Side-chain swaps in a nanobody against a SnoaL-like domain-containing protein

Target, a SnoaL-like domain-containing protein: MSDSQRLWTNYAACWSADPDERLAALGAVAVEDVAYRDPGTEVGGLTELAAYMAGFAGAFPGHRFRIDEVVEHHDRSLARWTQLGEQDEPALAGVSTALHRDGRLADITGFFLPA

Starting nanobody (VHH): QVQLQESGGGLVQPGGSLRLSCAASGFTLEDHIMYWVRQAPEKGLEWVSTIILVGRYKYYKDSVKGRFTVSRDNAKNTLYLQMNSLKPEDAAQYYCAKQKKPSWSTEVTPGTKLYRGQGTQVTVSS

A model of the two together, with the target as the first chain:
Amino acid sequence: MSDSQRLWTNYAACWSADPDERLAALGAVAVEDVAYRDPGTEVGGLTELAAYMAGFAGAFPGHRFRIDEVVEHHDRSLARWTQLGEQDEPALAGVSTALHRDGRLADITGFFLPA
Amino acid sequence: QVQLQESGGGLVQPGGSLRLSCAASGFTLEDHIMYWVRQAPEKGLEWVSTIILVGRYKYYKDSVKGRFTVSRDNAKNTLYLQMNSLKPEDAAQYYCAKQKKPSWSTEVTPGTKLYRGQGTQVTVSS
């Protein structure tokens, strides 16, 4: 498993993490001033991103994200992912890119584009 | 202001069909991910279906796959759920939903929440 694969996998786990652990887990994979964008929101910093993740966990109980593939070059990576429902069925899929800084995700942009 | 209004629920026999409608206002339906979710008495909210990319991609909970079809009419800004071969376990209040965008500079607790209407009741008599 590559460093970027591990980074994305741990990042994806934050979306379904226990509330008491989410912020610390996110800080291990993303920089303090992380920027995050997807078609539904734009947030900045660990606290805002963790709150957005908590909103997801509340809206989709029992759902999680699986990282299907990661590629990387220079200071950037791209991850293909699937949102899995309570029975591990696909509920949504997409692709996210990230800029890396200091071995962590610094600028994350998500697109809802199934493979 | 975003508003969603569900309709088309009712009482059906097992094996029957219903078509739910979701009229949207305050946003263009085709530009967003839309969901159908449901809630039975004394149970949590349950995801049913997702539709994205101008209706190009559709996802279903395994237990409804092959029986339910999500679709939309962009001219009417309306989302639909065609429910066939209905079972007693499908009985619930059904909602269409979209992600709630956090307030920009004044958001105290930004996060993903769902806009949904008041829902429409589906009852399956068995």

The site had a helical side, with target Tyr52, Gly55, Phe56 and Ala59 leading into the loop residue Phe60, and a strand side, with target Ala91, Leu92, Phe112 and Leu113 flanked by Pro90 and Pro114. In the starting design, the binder's CDR3 lay mainly against the helix, while CDR2 and Ile33 of CDR1 covered the strands. Binder Tyr35 and the framework residue Trp47 both met target Phe60.

All structures and binding effects here were computed, not measured in a lab. Numbering is sequential along each chain rather than by an antibody scheme, and every swap was made in the binder.

1. The first round tried Y59W in CDR2, and predicted binding was greatly reduced. Binder Tyr59 had rested against target Pro90, Ala91 and Leu92, but with tryptophan there the complex could not be modelled reliably. Keeping an aromatic ring was not enough, perhaps because the larger indole fitted that stretch less well than tyrosine. The starting design remained the running best.

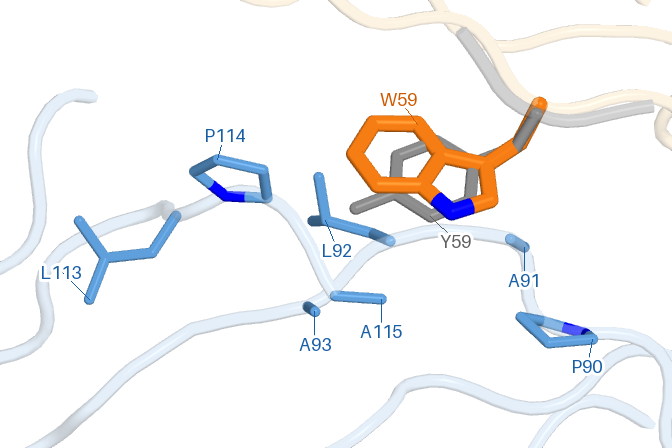
Y59W beside target Pro90, Ala91 and Leu92, with the old side chain in gray, the new one in orange and target residues in blue. Each close-up shows one of several predicted models, with close polar atoms joined by dashes; the text goes by what most predictions agree on, which may be fewer bonds.

2. P102V in CDR3 improved predicted binding. The proline had packed against target Thr41, whereas valine only grazed Gly40 and Thr41, and binder Ile52 also lost its contact with target Leu92. These contacts do not explain the gain. Proline restricts the backbone, so removing it may have let the loop settle more comfortably. The swap was carried forward.

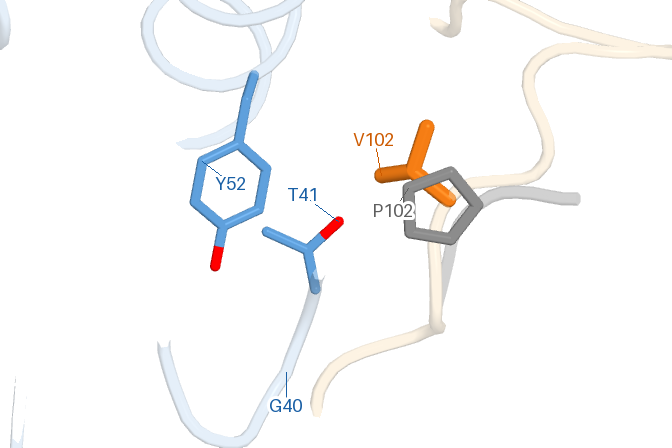
P102V near target Gly40, Thr41 and Tyr52.

3. L114I, also in CDR3, was computed to be unfavorable. Binder Leu114 had lain against target Ala59 and Phe60, while isoleucine kept only a faint contact with Ala59. The two side chains are equal in size, but isoleucine branches closer to the backbone, which probably left it short of the phenyl ring. Leucine stayed.

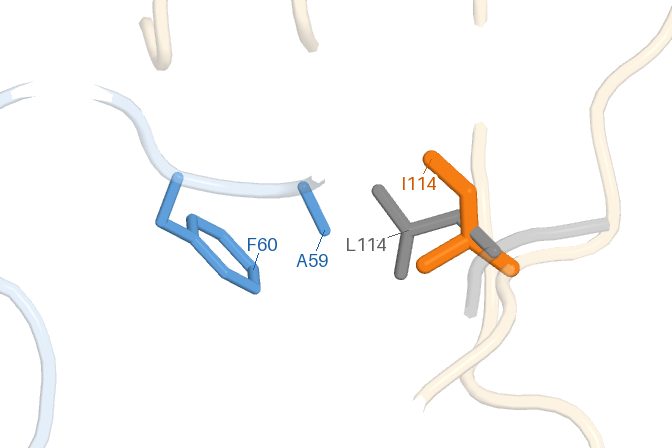
L114I next to target Ala59 and Phe60.

4. With K113F in CDR3, predicted binding was greatly improved. The lysine had made no lasting contact with the target, whereas phenylalanine nestled against target Tyr52, Gly55, Phe56, Ala59 and Phe60. Binder Gln99 also picked up a contact with target Gly40. Glycine and alanine leave room on a helix face, and here they were bordered by aromatic rings, a setting that likely suited a flat, nonpolar side chain. The running best now carried P102V/K113F.

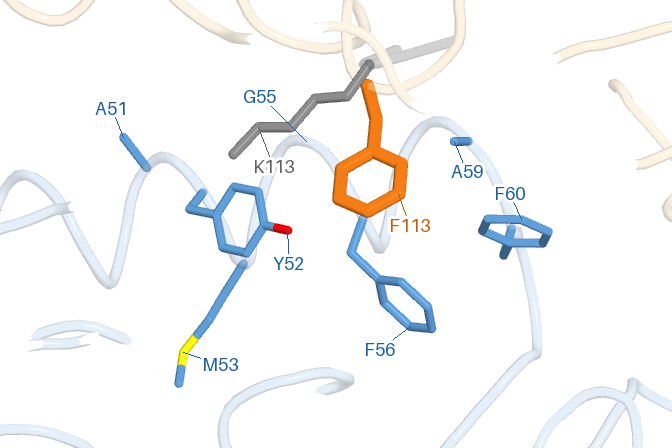
K113F with target Tyr52, Gly55, Phe56, Ala59 and Phe60.

5. This round combined I52F/Q99E/F113K, and predicted binding was reduced. In CDR2, binder Phe52 reached target Leu92, Leu113 and Pro114 as well as the Phe112 that isoleucine had touched. In CDR3, Glu99 gave up glutamine's hydrogen bond to target Tyr52 and its contact with Gly40, lying instead against target Phe112 with its negative charge close to that of Asp38. Binder Lys113 retained only target Tyr52 and Phe56. Charge repulsion and the missing ring could both have contributed, but their shares could not be separated from that of I52F. None of the swaps was kept.

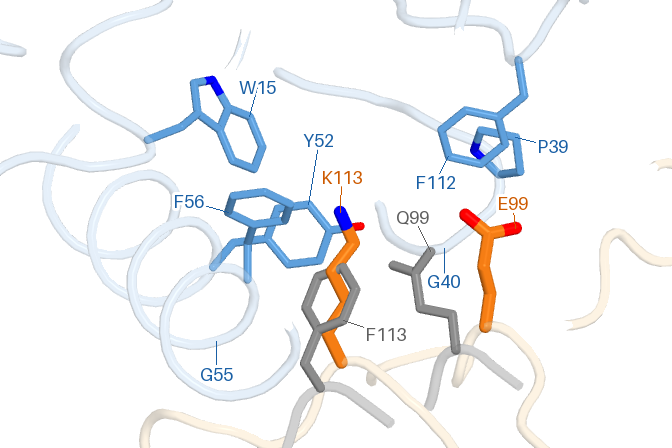
F113K and Q99E among target Gly40, Tyr52, Phe56 and Phe112.

6. Y35F/G111S/F113D was computed to be strongly unfavorable, and it gave no dependable model of the complex. Binder Tyr35, which had met target Phe60, lost its hydroxyl. Binder Gly111, which had skimmed target Gly55, gained a side chain, and Phe113 became a carboxylate. Aspartate is costly to strip of water against a nonpolar patch, making it a plausible cause, though either other swap may have mattered too. The running best stood.

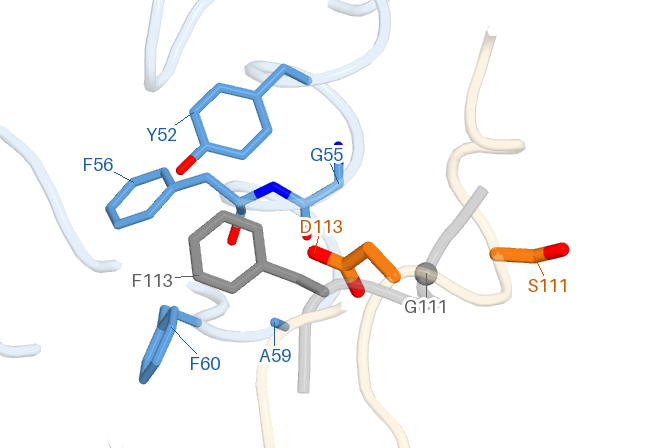
F113D and G111S by target Tyr52, Gly55, Phe56 and Phe60.

7. Y59M sharply reduced predicted binding and was dropped. The tyrosine's packing against target Pro90, Ala91 and Leu92 gave way to a binder that could not be placed with any certainty. Methionine is hydrophobic but flexible, with neither ring nor hydroxyl. Taken with the tryptophan in round 1, this suggested that the position depended on tyrosine's particular shape or polar tip more than on hydrophobicity alone.

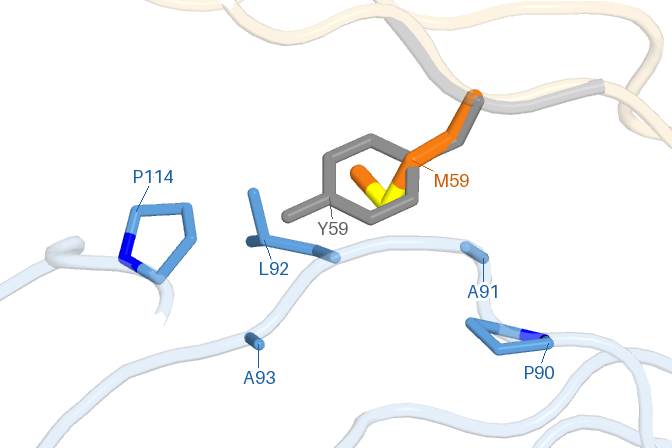
Y59M laid onto the earlier design's pose, beside target Pro90, Ala91 and Leu92.

8. For T50S/W104A/F113S, predicted binding was greatly reduced. In CDR2, Ser50 preserved threonine's hydrogen bond to the backbone of target Ala91. In CDR3, Trp104 had covered target Val43, Glu48 and Tyr52, but alanine scarcely reached Glu48. Binder Ser113 contacted only target Gly55, hydrogen bonding to its backbone, and binder Gln99 lost target Gly40. One new hydrogen bond was probably poor compensation for two large aromatic surfaces. The set was discarded.

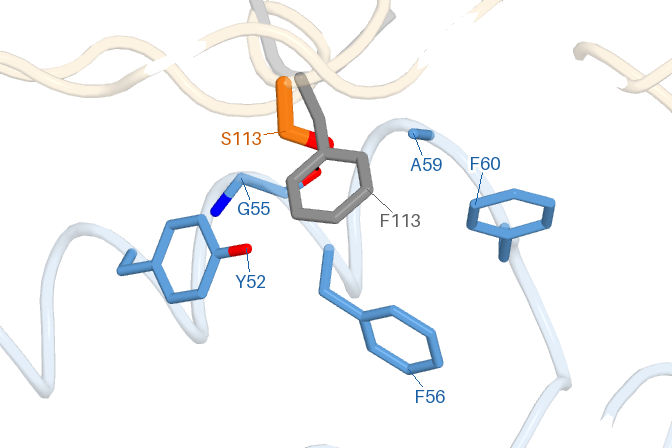
F113S with target Tyr52, Gly55, Phe56, Ala59 and Phe60.

9. On its own, F113P was computed to be highly unfavorable. Proline still touched target Gly55, Phe56 and Ala59, and binder Thr112 gained a contact with that alanine, but position 113 no longer reached target Tyr52 or Phe60. A compact nonpolar residue apparently could not span the patch as the phenyl ring had, and proline may also have strained the loop. Binder Phe113 was retained.

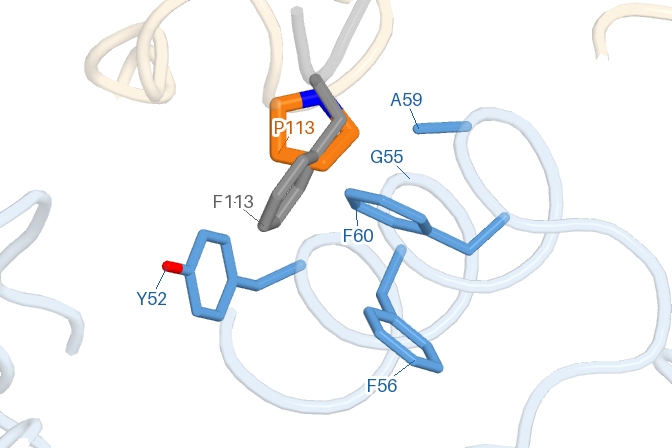
F113P alongside target Tyr52, Gly55, Phe56, Ala59 and Phe60.

10. Y35R in CDR1 brought a large reduction in predicted binding. Arginine packed against target Phe60, as tyrosine had. Elsewhere, binder Tyr59 gained a hydrogen bond to the backbone of target Ala93, and binder Gln99 lost target Gly40. Those shifts hardly account for so large a drop, which may instead have come from putting a charge in nonpolar surroundings. The swap was not kept.

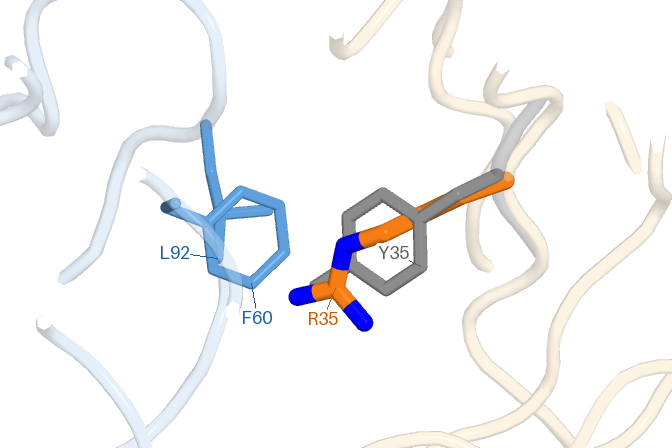
Y35R near target Phe60 and Leu92.

11. The next round tried I33L/Y59W/W104K, and predicted binding was greatly reduced. No trustworthy arrangement of the two chains emerged. Beforehand, binder Ile33 had contacted target Leu92 and Phe112, binder Tyr59 the target's Pro90 to Leu92 stretch, and binder Trp104 the target's Val43, Glu48 and Tyr52. Y59W had been very damaging alone in round 1, so the result said little about the other two swaps. All three were left behind.

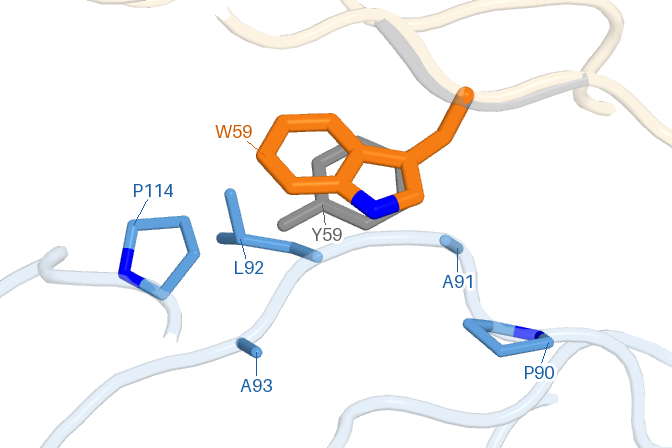
Y59W superimposed on the earlier design's pose, with target Pro90, Ala91, Leu92 and Pro114.

12. Q99I in CDR3 reduced predicted binding. Glutamine had touched target Gly40 and hydrogen bonded to Tyr52, while isoleucine lay against target Phe112 instead. A hydrocarbon side chain cannot replace that bond, and the new packing apparently did not make up for it. Glutamate had also lost the bond in round 5, consistent with a preference for the neutral amide. Binder Gln99 stayed.

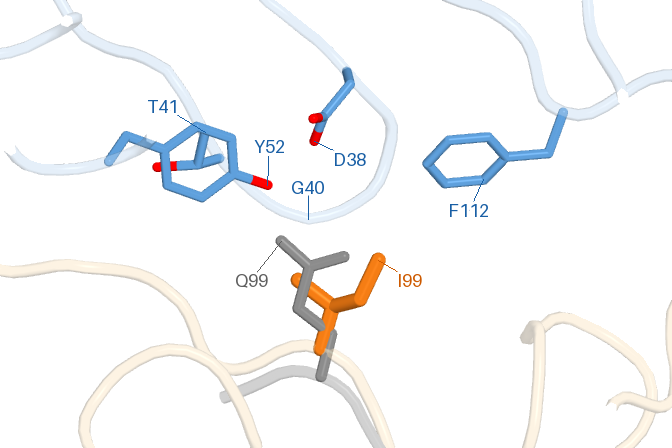
Q99I among target Asp38, Gly40, Tyr52 and Phe112.

13. Y35R/T50E/L114F was computed to be very unfavorable, leaving the binder's placement uncertain. Binder Tyr35 and Leu114 had both contacted target Phe60, and binder Thr50 had bonded to the backbone of target Ala91. The swaps brought two charges and extra bulk into this region. Y35R could have been enough, judging by round 10, so the other effects remained unknown. Nothing was carried forward.

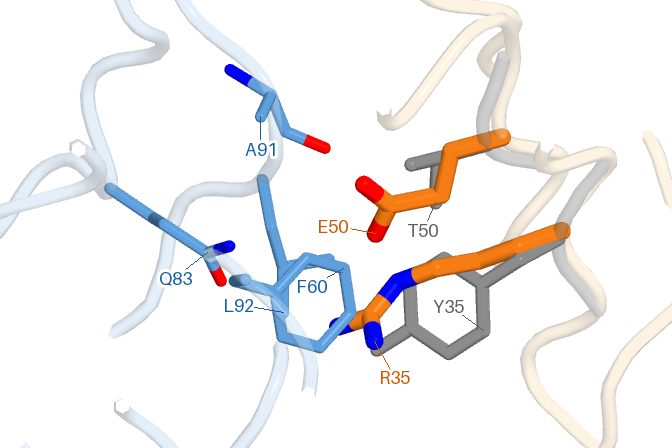
Y35R and T50E laid onto the earlier design's pose, near target Phe60, Gln83, Ala91 and Leu92.

14. Y35T left predicted binding much reduced, with no reliable model from which to read new contacts. Threonine has a hydroxyl, but it was probably too short to reach target Phe60 as tyrosine had. Since both a long charged residue and a small polar one had fared badly, the aromatic ring seemed important here. The running best kept Tyr35.

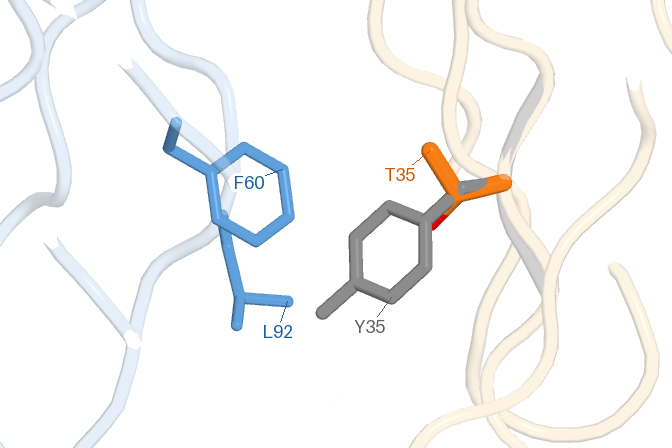
Y35T overlaid on the earlier design's pose, next to target Phe60 and Leu92.

15. With I33Y/V54D/V102G, predicted binding was improved. In CDR1, Tyr33 kept isoleucine's contact with target Phe112 and traded Leu92 for Pro39, and aromatic rings often pack well against proline. Position 54 in CDR2 had no stable target contact before or after. Binder Gly102 brushed target Thr41, where the valine by then had no consistent contact. Binder Ile52 gained target Pro114, and binder Trp104 gained target Gly55 while losing Glu48. The new ring or a more flexible CDR3 might have helped, but no swap was tested alone. All three entered the running best.

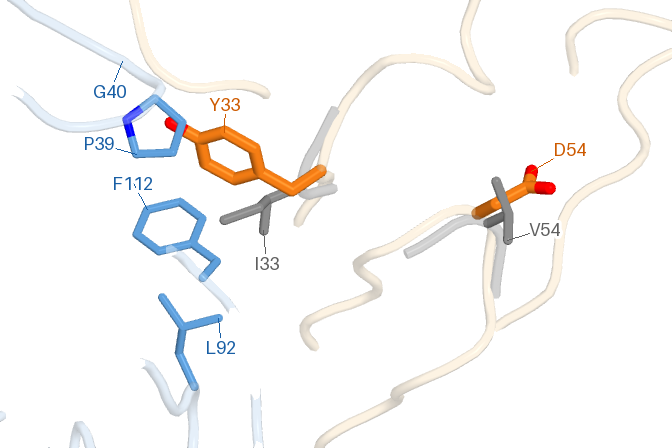
I33Y and V54D with target Pro39, Gly40, Leu92 and Phe112.

16. Y33T/Y35I/I52L greatly reduced predicted binding, and the modelled complex was too uncertain to interpret. Binder Tyr33 had lain against target Pro39 and Phe112, binder Tyr35 against target Phe60, and binder Ile52 against target Leu92, Phe112 and Pro114. Removing both CDR1 rings while reshaping a CDR2 side chain probably loosened the packing in several places at once. These swaps were not adopted.

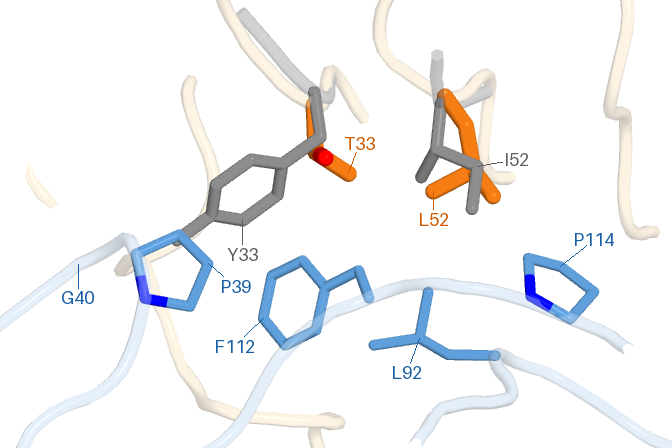
I52L and Y33T placed on the earlier design's pose, by target Pro39, Leu92, Phe112 and Pro114.

The best design overall came from round 15 and differed from the start by I33Y/V54D/P102G/K113F. Its predicted binding was greatly improved over the starting design, and its interface was modelled with confidence.

Final nanobody: QVQLQESGGGLVQPGGSLRLSCAASGFTLEDHYMYWVRQAPEKGLEWVSTIILDGRYKYYKDSVKGRFTVSRDNAKNTLYLQMNSLKPEDAAQYYCAKQKKGSWSTEVTPGTFLYRGQGTQVTVSS

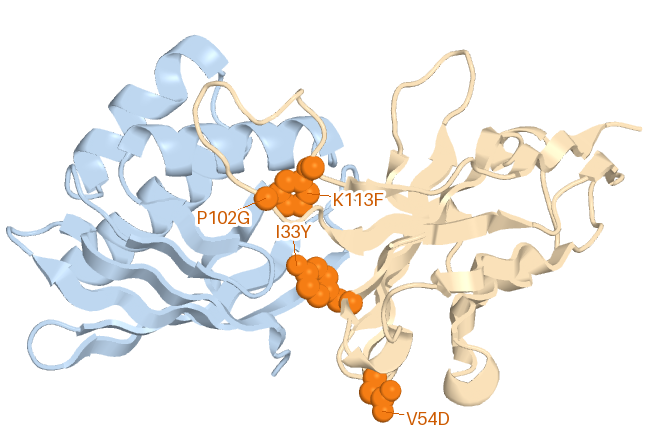
The whole final complex, with the target in pale blue, the binder in pale orange and the side chains that differ from the start as orange spheres.

On the helical side of this target, the predictions most clearly favored phenylalanine at binder position 113, spanning the patch from target Tyr52 to Phe60. Around target Phe60 they favored binder Tyr35 and Leu114, and opposite target Tyr52 the neutral, hydrogen-bonding binder Gln99. Binder Trp104 added broad packing, although it was only ever changed along with other residues.

On the strand side, the predictions favored tyrosine at binder position 59 over tryptophan or methionine. The best design also had Tyr33 against target Pro39 and Phe112, a small hydroxyl residue at position 50 for the backbone of target Ala91, and nonpolar Ile52, though none of these was tested in isolation. Binder Trp47, Leu53, Tyr57 and Asp62 made contacts but were never varied. At binder position 102, valine was preferred to proline, and glycine served in the best combination.

The predictions argued against charged or small side chains at binder positions 35 and 113, and more tentatively against an acid near target Asp38. They also cautioned against assuming that similar residues are interchangeable, since both Y59W and L114I reduced predicted binding.